# Shaping a nanobody against a Branchiibius DUF4262 protein

An aspartate on a strand of the target, a DUF4262 domain-containing protein from Branchiibius, offers a binder both a negative charge and a backbone to pair with. Nothing here was tested at the bench: all structures and effects on binding are a model's predictions.

Target sequence: MARMTRESWRRQRDSDLRAKIRRYGYTVLHIGGGCDDPACTEPHSPLSEQFGYTVGLTEHGHPELLVSGLVALDSYRLLNNLGHNIVDHGDRLRPGELIDFGGFGIGAVVEIEDSSRQLTVANEFYRVPYRLPIAALRVVVAGSDRFN

Starting nanobody: QVQLQESGGGLVQAGGSLRLSCAASGHTSSIRFVGWFRQAPGKEREFVGAINWSSGSTSYADSVKDRFTISRDNAKNTVYLEMNNLKPEDTAVYYCAAKNGPYFSISYAGGYSYWGQGTQVTVSS

Predicted starting complex, target first:
Amino acid sequence: MARMTRESWRRQRDSDLRAKIRRYGYTVLHIGGGCDDPACTEPHSPLSEQFGYTVGLTEHGHPELLVSGLVALDSYRLLNNLGHNIVDHGDRLRPGELIDFGGFGIGAVVEIEDSSRQLTVANEFYRVPYRLPIAALRVVVAGSDRFN
Amino acid sequence: QVQLQESGGGLVQAGGSLRLSCAASGHTSSIRFVGWFRQAPGKEREFVGAINWSSGSTSYADSVKDRFTISRDNAKNTVYLEMNNLKPEDTAVYYCAAKNGPYFSISYAGGYSYWGQGTQVTVSS
Repeated sequence: MARMTRESWRRQRDSDLRAKIRRYGYTVLHIGGGCDDPACTEPHSPLSEQFGYTVGLTEHGHPELLVSGLVALDSYRLLNNLGHNIVDHGDRLRPGELIDFGGFGIGAVVEIEDSSRQLTVANEFYRVPYRLPIAALRVVVAGSDRFN
Repeated sequence: QVQLQESGGGLVQAGGSLRLSCAASGHTSSIRFVGWFRQAPGKEREFVGAINWSSGSTSYADSVKDRFTISRDNAKNTVYLEMNNLKPEDTAVYYCAAKNGPYFSISYAGGYSYWGQGTQVTVSS
């Protein structure tokens, strides 16, 4: 059997991402959370190194969103709530404003200077010749200092 | 369908205190936040602070943090802004506003659907 090439693997990933973005308007990735399968034994990264981010909000004229220091389920919950409101209700998150993140409290968003360091899948997916890293915002929630 | 009326404005010396009231009527169960904003002559309207209608949780602009306190009297559907250690820079027309819409920002004036007519606060040096 032929082994998948790097290019073939990337095409499969991008196809999967595009299908989710077409269906839901965006998708959420979580980094450092380990396996979801109960049979999996891979260790999790320390919570302080875990983060989640969106892929697809760029297509709606909004920066991608990143949150750090939450377990995978909380990253998915927060980012899906924000992404749903942006895509379906036309909301926008802006630096300098106070934001009600619901059960995650009052917080803010801050521009990410170089999104290519953490939002690697989003930057690879939206890559164009001569482009700057994609626009992205860090979500800062109340009480986030427990792991920052 | 929410009506808001501010009261309690006036003239006060620097270092003094003043309490503003915002009486809410109509469909008050639809309110998610009540915010206080202020506008000095020649300036843009600026956020002062907000209270979550159901939980009572409060948030403040940095310029007024530790000097201003927002509270709610649920029995009267009234929100208060207690202003302490007032400075000449606090001179402005103060507005209360109600937010019932889905937008997440609590400090953006455009997210507030209902507004009072304003009350003048003047802080003399």

Residues are numbered sequentially along each chain, not by an antibody scheme. The aspartate is target D100. At the start, the nanobody's CDR1 loop meets it with R32 and F33, while CDR3 follows the target strand from E97 to D100 and reaches helix residues L82 and N85 and loop residue D91.

Each round changes the running best, initially the starting nanobody. Changed residues always belong to the nanobody, and the partners they touch belong to the target.

## Round 1

Q: In CDR3, Y103 rests against target D91, and F104 lies among L82, N85, L93 and I99. What does Y103→M/F104→N do?

A: It comes out ahead in the prediction and becomes the running best. M103 still touches D91. N104 gives up L93 and I99 but adds hydrogen bonds to N85 and the D100 backbone, while nanobody P102 reaches target H89. A small amide may suit these polar partners better than a ring, though neither change is isolated.

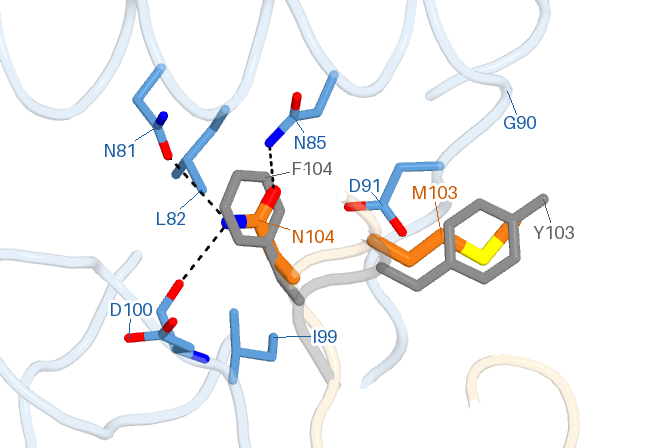
F104→N/Y103→M near target N85, D91 and D100, with old side chains gray, new ones orange and target residues blue. These views use one predicted model apiece and draw its polar contacts as dashes; the text goes by what most predictions agree on, which may be fewer bonds.

## Round 2

Q: M103 touches target D91, while nanobody I106 and S107 both hydrogen-bond to the L98 backbone. How does M103→F/I106→A/S107→Y fare?

A: The prediction puts it far behind. No reliable placement emerges, so its contacts are unknown. Alanine may remove useful hydrophobic bulk beside target L98, and tyrosine may crowd the strand.

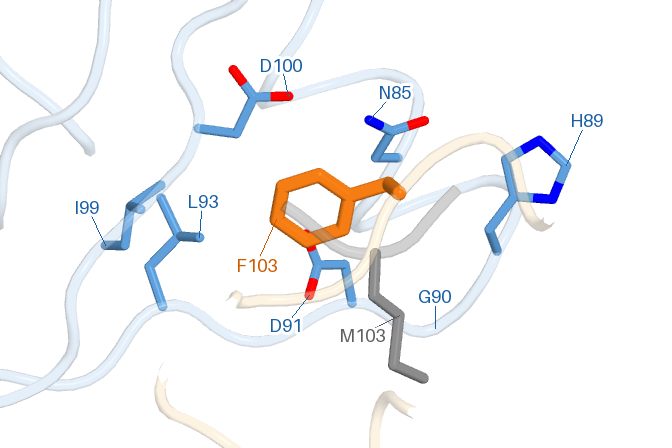
M103→F, laid onto the earlier design's pose, near target N85, H89 and D91.

## Round 3

Q: S107 bonds to the backbone of target L98, and Y108 leans on E97. What follows from S107→T/Y108→S?

A: This pair comes out behind. T107 keeps the serine's contacts and S108 hydrogen-bonds to E97, but the nanobody repositions. Its K99 gains a salt bridge to D100, while its framework F47 leaves L98 and its P102 leaves N85 and H89. These mixed gains and losses do not explain the result.

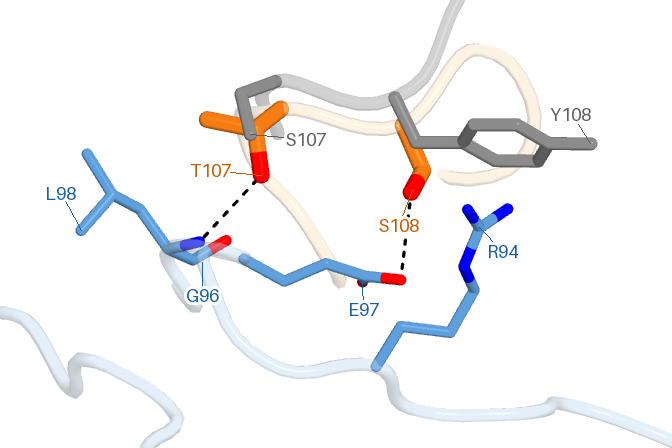
S107→T/Y108→S beside target R94, E97 and L98.

## Round 4

Q: N104 hydrogen-bonds to target N85, and S105 to E97 and the L98 backbone. Where does N104→F/S105→A land?

A: Far behind the running best. F104 keeps its main-chain bonds and touches L82, N85 and D100, while A105 simply rests against E97. Neither new side chain can hydrogen-bond, which is a likely cost.

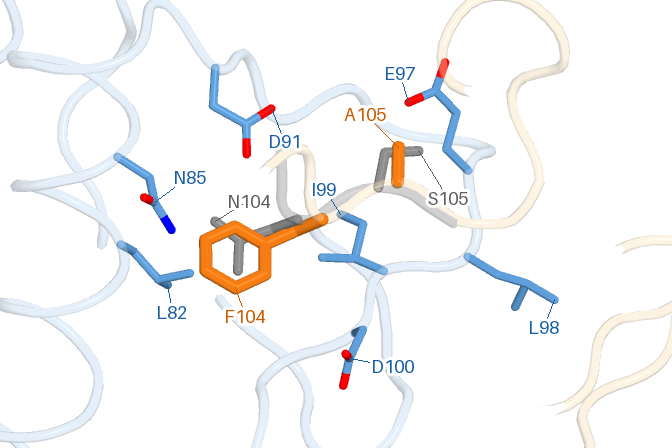
N104→F/S105→A among target N85, E97, L98 and D100.

## Round 5

Q: S107 sits against target L98 and bonds to its backbone, and Y108 contacts E97. What happens with S107→L/Y108→V?

A: The variant comes out far behind in the prediction, and the model cannot settle on a complex. Both replacements are purely hydrocarbon, so losing the hydroxyl that ties position 107 to the strand may contribute.

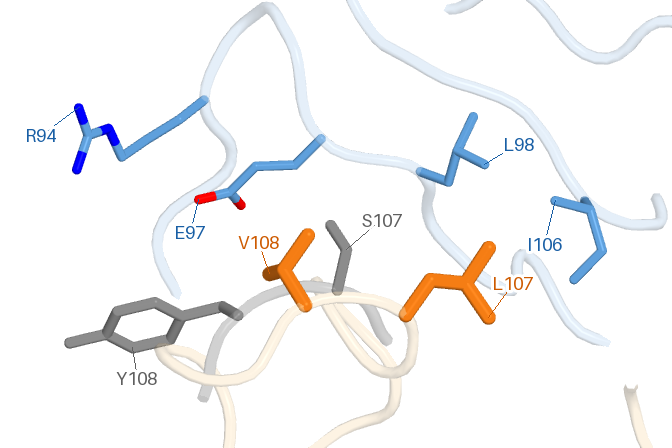
S107→L/Y108→V near target R94, E97 and L98.

## Round 6

Q: R32 forms a salt bridge with target D100, F33 lies against that aspartate, and nanobody I106 touches L98 and the target's own I106. How does R32→N/F33→Q/I106→Y compare?

A: It falls far behind, with no dependable structure. Neutral asparagine cannot replace the charge pairing, and tyrosine may be too large for the isoleucine's place, but these possibilities cannot be separated.

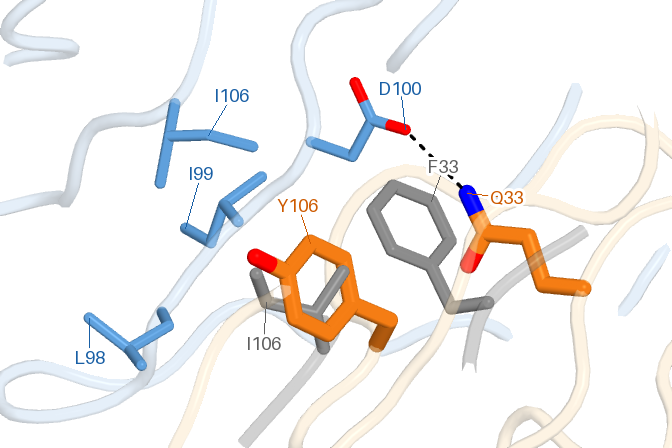
I106→Y/F33→Q with target L98, D100 and I106.

## Round 7

Q: N104 bonds to target N85 and the D100 backbone, and S105 to E97 and the L98 backbone. What comes of N104→D/S105→T?

A: In the prediction, it comes out behind. D104 keeps the N85 bond but cannot donate a side-chain bond to the D100 backbone, and its charge sits near D91, probably causing repulsion. T105 touches E97 yet loses the serine's hydrogen bonds, despite having a hydroxyl.

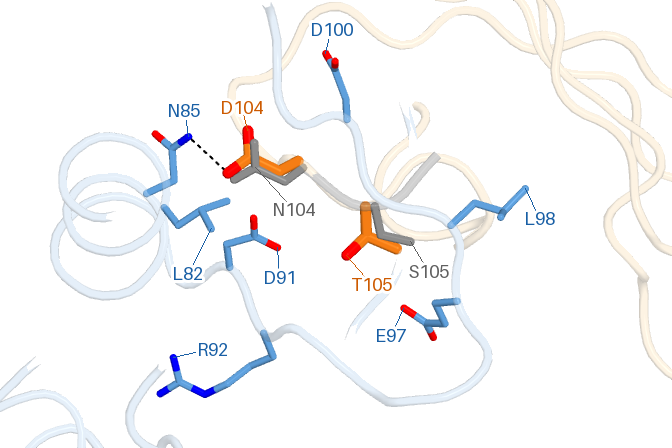
N104→D/S105→T beside target N85, D91 and E97.

## Round 8

Q: With N104 still bonded to target N85 and S105 to E97, what is the effect of N104→I/S105→N?

A: The design ends up far behind and cannot be placed with confidence. Isoleucine has no polar group to offer, and asparagine may be too long to reproduce the serine's bonds.

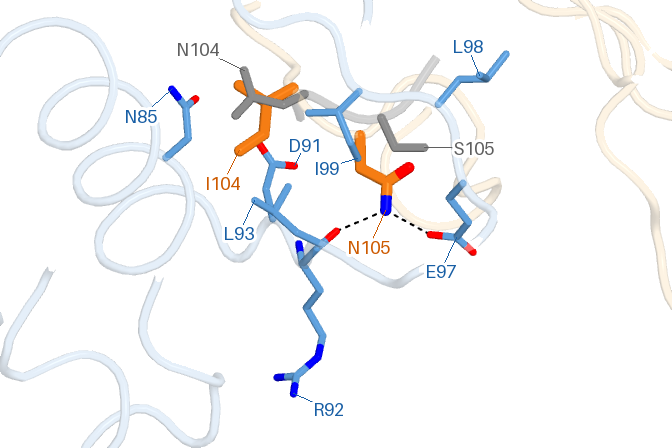
N104→I/S105→N near target N85, D91, E97 and L98.

## Round 9

Q: M103 contacts target D91, and S107 bonds to the L98 backbone. How does M103→Y/S107→T fare?

A: It comes out ahead, and both changes enter the running best. The nanobody settles differently, with Y103 against L78, N81, L82, F101 and G102 and its backbone paired with D100. T107 keeps the L98 contacts. Nanobody K99 gains a salt bridge to D100, and N104 trades its N85 bond for one to D91.

Seating a ring in this largely hydrophobic patch plausibly helps. Context seems to matter, since the starting Y103 touched only D91 and T107 also appeared in round 3.

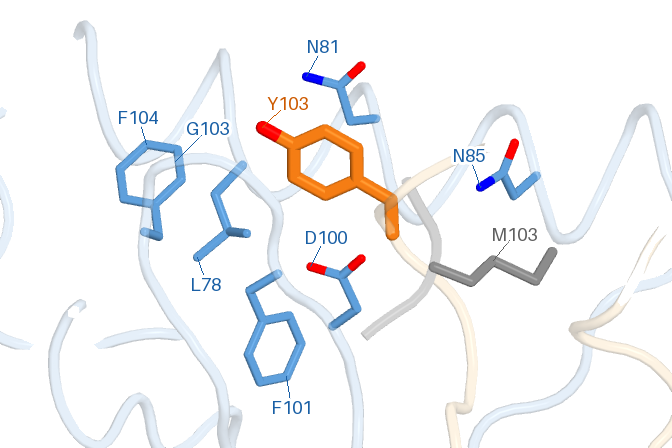
M103→Y near target L78, N81 and F101, with the old binder laid onto the new pose.

## Round 10

Q: Nanobody F33 and I106 both now touch target D100, I106 and F147, while P102 meets N85 and G102. What does F33→L/P102→V/I106→K do?

A: The predicted result is far behind, without a trustworthy pose. Lysine brings a charge to a mostly hydrophobic contact, which is one plausible cause. Losing the aromatic ring or the proline's rigidity could also matter.

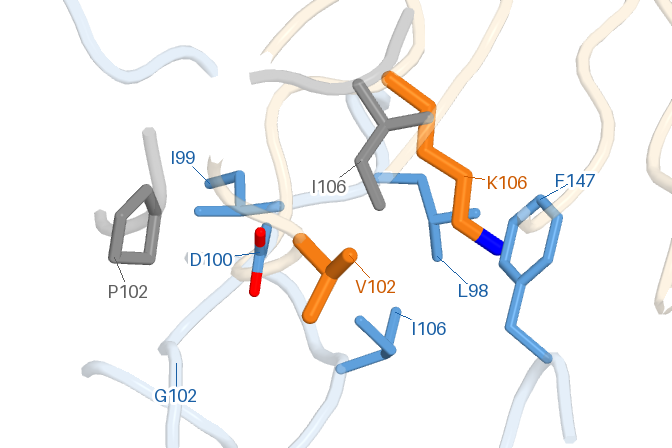
I106→K/P102→V, laid onto the earlier design's pose, near target L98, G102 and I106.

## Round 11

Q: S57 in CDR2 touches F147 and N148 at the target's C-terminus, and S105 hydrogen-bonds to E97. Where does S57→M/S105→F land?

A: It comes out far behind. M57 only grazes target I106, and F105 lies against R92, L93 and I99. Nanobody N104 also loses D91. The ring's new contacts apparently do not repay the lost hydrogen bonds.

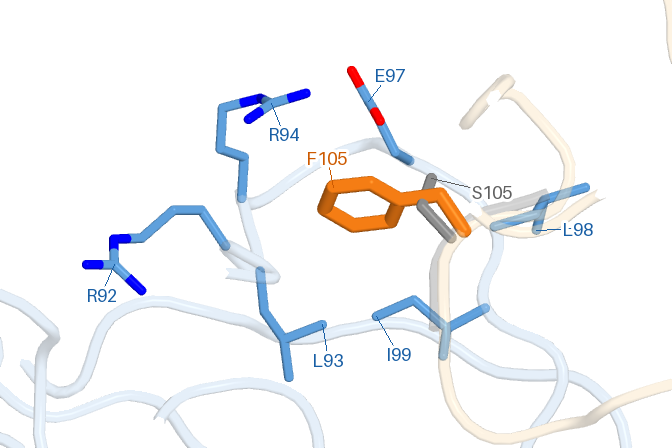
S105→F among target R92, L93, E97 and I99.

## Round 12

Q: Y103 occupies the patch around target L78 and F101, N104 bonds to D91, and Y108 touches R94. What follows from Y103→F/N104→F/Y108→S?

A: The prediction places it behind. F103 stays in the patch but loses L82, N85 and G102, F104 loses D91, and S108 makes only glancing contact. The salt bridge from nanobody K99 to D100 also disappears, so a thinner polar network may be responsible.

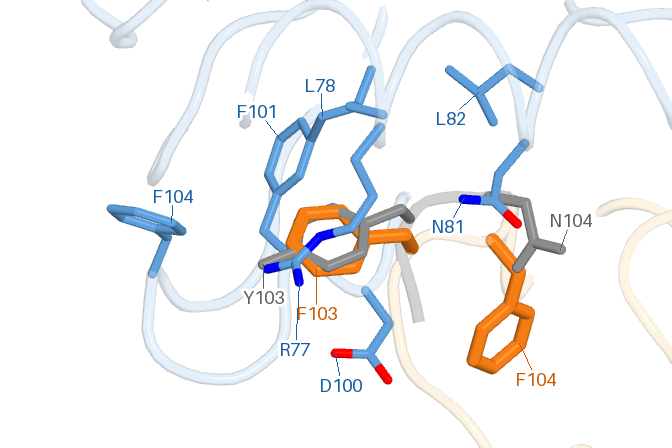
Y103→F/N104→F near target L78, D100 and F101, with the old binder laid onto the new pose.

## Round 13

Q: Further along CDR3, Y108 touches target R94, A109 has no consistent partner, and G110 just brushes D91. How does Y108→S/A109→P/G110→Y compare?

A: This set comes out ahead in the prediction and becomes the running best. S108 hydrogen-bonds to D91, and Y110 covers N85, H89 and D91 while bonding to the H89 backbone. P109 still has no regular partner but may stiffen the loop. Nanobody Y103 gains a hydrogen bond to D74 and gives up packing against N81 and L82. The wider footprint probably helps, though no single change can take the credit.

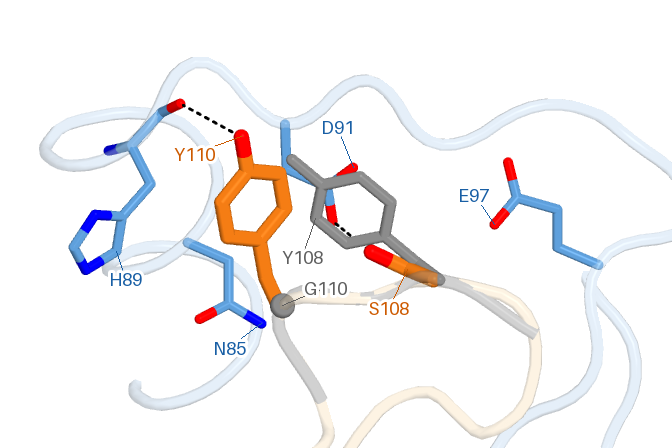
G110→Y/Y108→S near target N85, H89 and D91, with the old binder laid onto the new pose.

## Round 14

Q: F33 touches target D100 and I106, Y103 reaches D74, R77, L78, F101 and G102, and N104 bonds to N85. What happens with F33→K/Y103→N/N104→S?

A: The variant drops far behind. Backbone pairing with D100 survives, but K33 loses target I106, N103 nestles only against L78, and S104 misses N85. This suggests that strand pairing needs support from side chains.

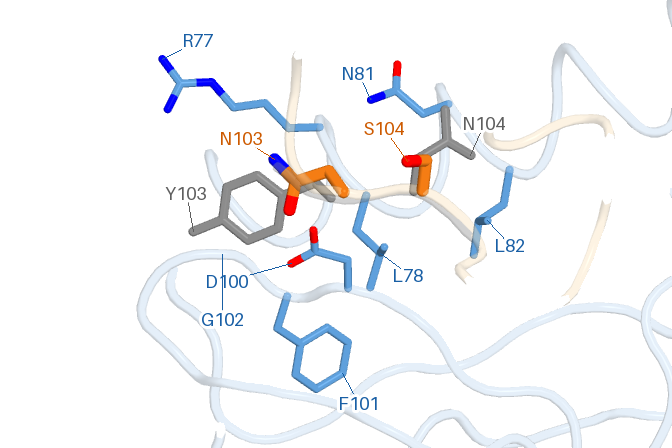
Y103→N/N104→S beside target L78, N81, D100 and F101.

## Round 15

Q: F33 lies against target D100 and I106, and T107 hydrogen-bonds to E97 and the L98 backbone. What comes of F33→R/T107→N?

A: It comes out far behind in the prediction, and its placement is uncertain. Arginine could complement D100 yet may fit the ring's place poorly, and asparagine may not match the geometry of threonine's hydroxyl.

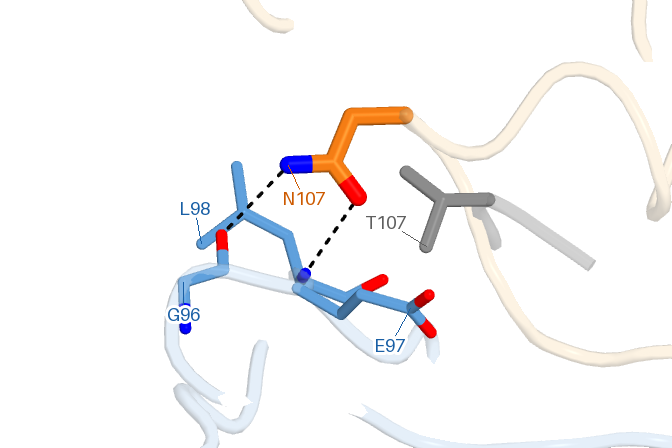
T107→N beside target G96, E97 and L98.

## Round 16

Q: P102 only skims the target, while nanobody I106 contacts target L98, I99, D100 and I106. How does P102→R/I106→V fare?

A: It finishes behind the running best. R102 touches G102 and bonds to N85 through its backbone. V106 stays paired with L98 but loses target I99 and I106, and nanobody Y103 moves from D74 and R77 toward N81 and L82. Either the smaller hydrophobic side chain or the displaced tyrosine could account for this.

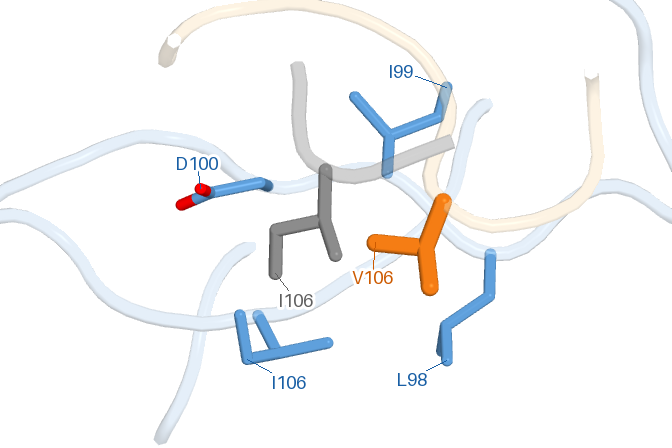
I106→V against target L98, I99, D100 and I106.

## Round 17

Q: Y103 bonds to target D74 beside L78 and F101, and Y110 covers N85, H89 and D91. What does Y103→R/Y110→F do?

A: The model puts it far behind. The nanobody moves, leaving R103 touching only D91 and F110 without a lasting contact, and its K99 lets go of D100. Vacating both tyrosine sites is the likely cost, but the role of the hydroxyl at position 110 is not isolated.

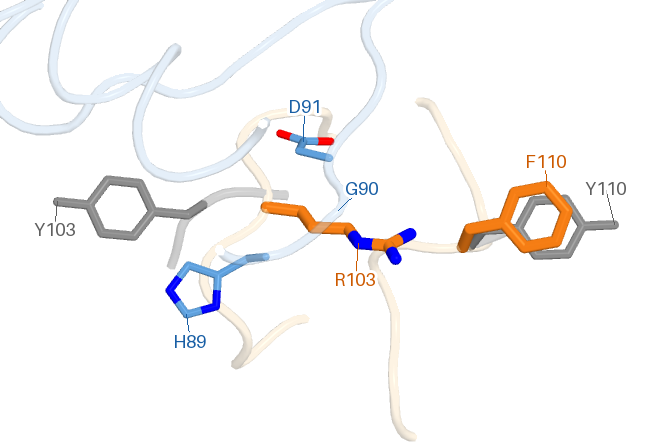
Y103→R/Y110→F near target H89, G90 and D91, with the old binder laid onto the new pose.

## Round 18

Q: K99 in CDR3 forms a salt bridge with target D100, and S108 hydrogen-bonds to D91. Where does K99→R/S108→K land?

A: Far behind in the prediction. R99 finds no stable partner, and K108 rests against E97 without a salt bridge. Nanobody T107 loses E97, and Y110 loses its bond to the H89 backbone. Even on this acidic surface, fit seems to matter more than added positive charge.

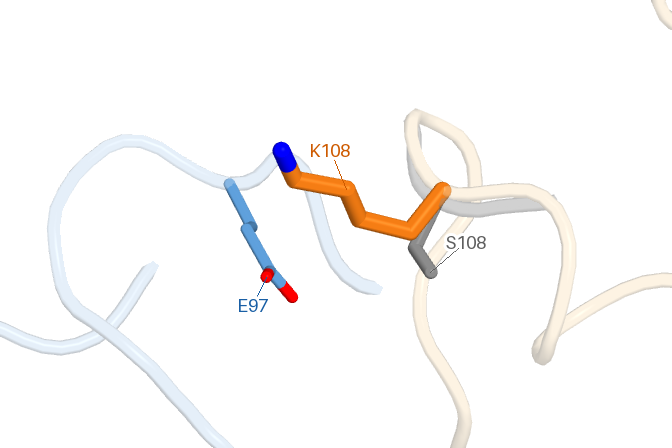
S108→K beside target E97, with the old binder laid onto the new pose.

## What this target wants

The overall best is the design from round 13, which comes out far ahead of the start in the prediction and has a confidently modelled interface. It carries F104→N/S107→T/Y108→S/A109→P/G110→Y, with position 103 back at its original tyrosine.

Final nanobody: QVQLQESGGGLVQAGGSLRLSCAASGHTSSIRFVGWFRQAPGKEREFVGAINWSSGSTSYADSVKDRFTISRDNAKNTVYLEMNNLKPEDTAVYYCAAKNGPYNSITSPYGYSYWGQGTQVTVSS

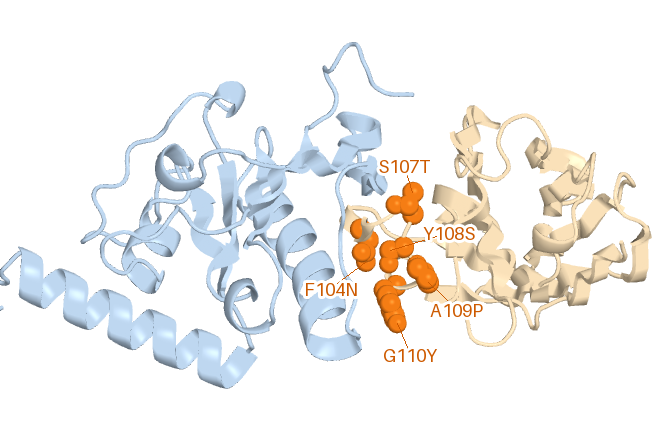
The whole final complex, with the target pale blue, the nanobody pale orange and side chains that differ from the start as orange spheres.

The predictions favor a CDR3 that pairs its backbone with target L98 and D100, supported by side chains that fit closely. Target D100 takes salt bridges from nanobody R32 and K99, with the F33 ring alongside. Nanobody position 106 suits isoleucine against target L98, I99 and I106, and position 107 suits a small hydroxyl side chain for E97 and the L98 backbone.

Beyond the strand, they favor tyrosine at 103 for target D74, L78 and F101, a neutral amide at 104 for N85, and S108, P109 and Y110 together near H89 and D91.

Designs fall behind when they replace nanobody F33, S105 or I106, put a small polar or charged residue at 103, make 104 acidic or hydrophobic, or remove the hydroxyl at 107. Added positive charge does not appear to make up for lost fit. Because every round combines changes, each of these positional preferences remains an inference from predicted binding.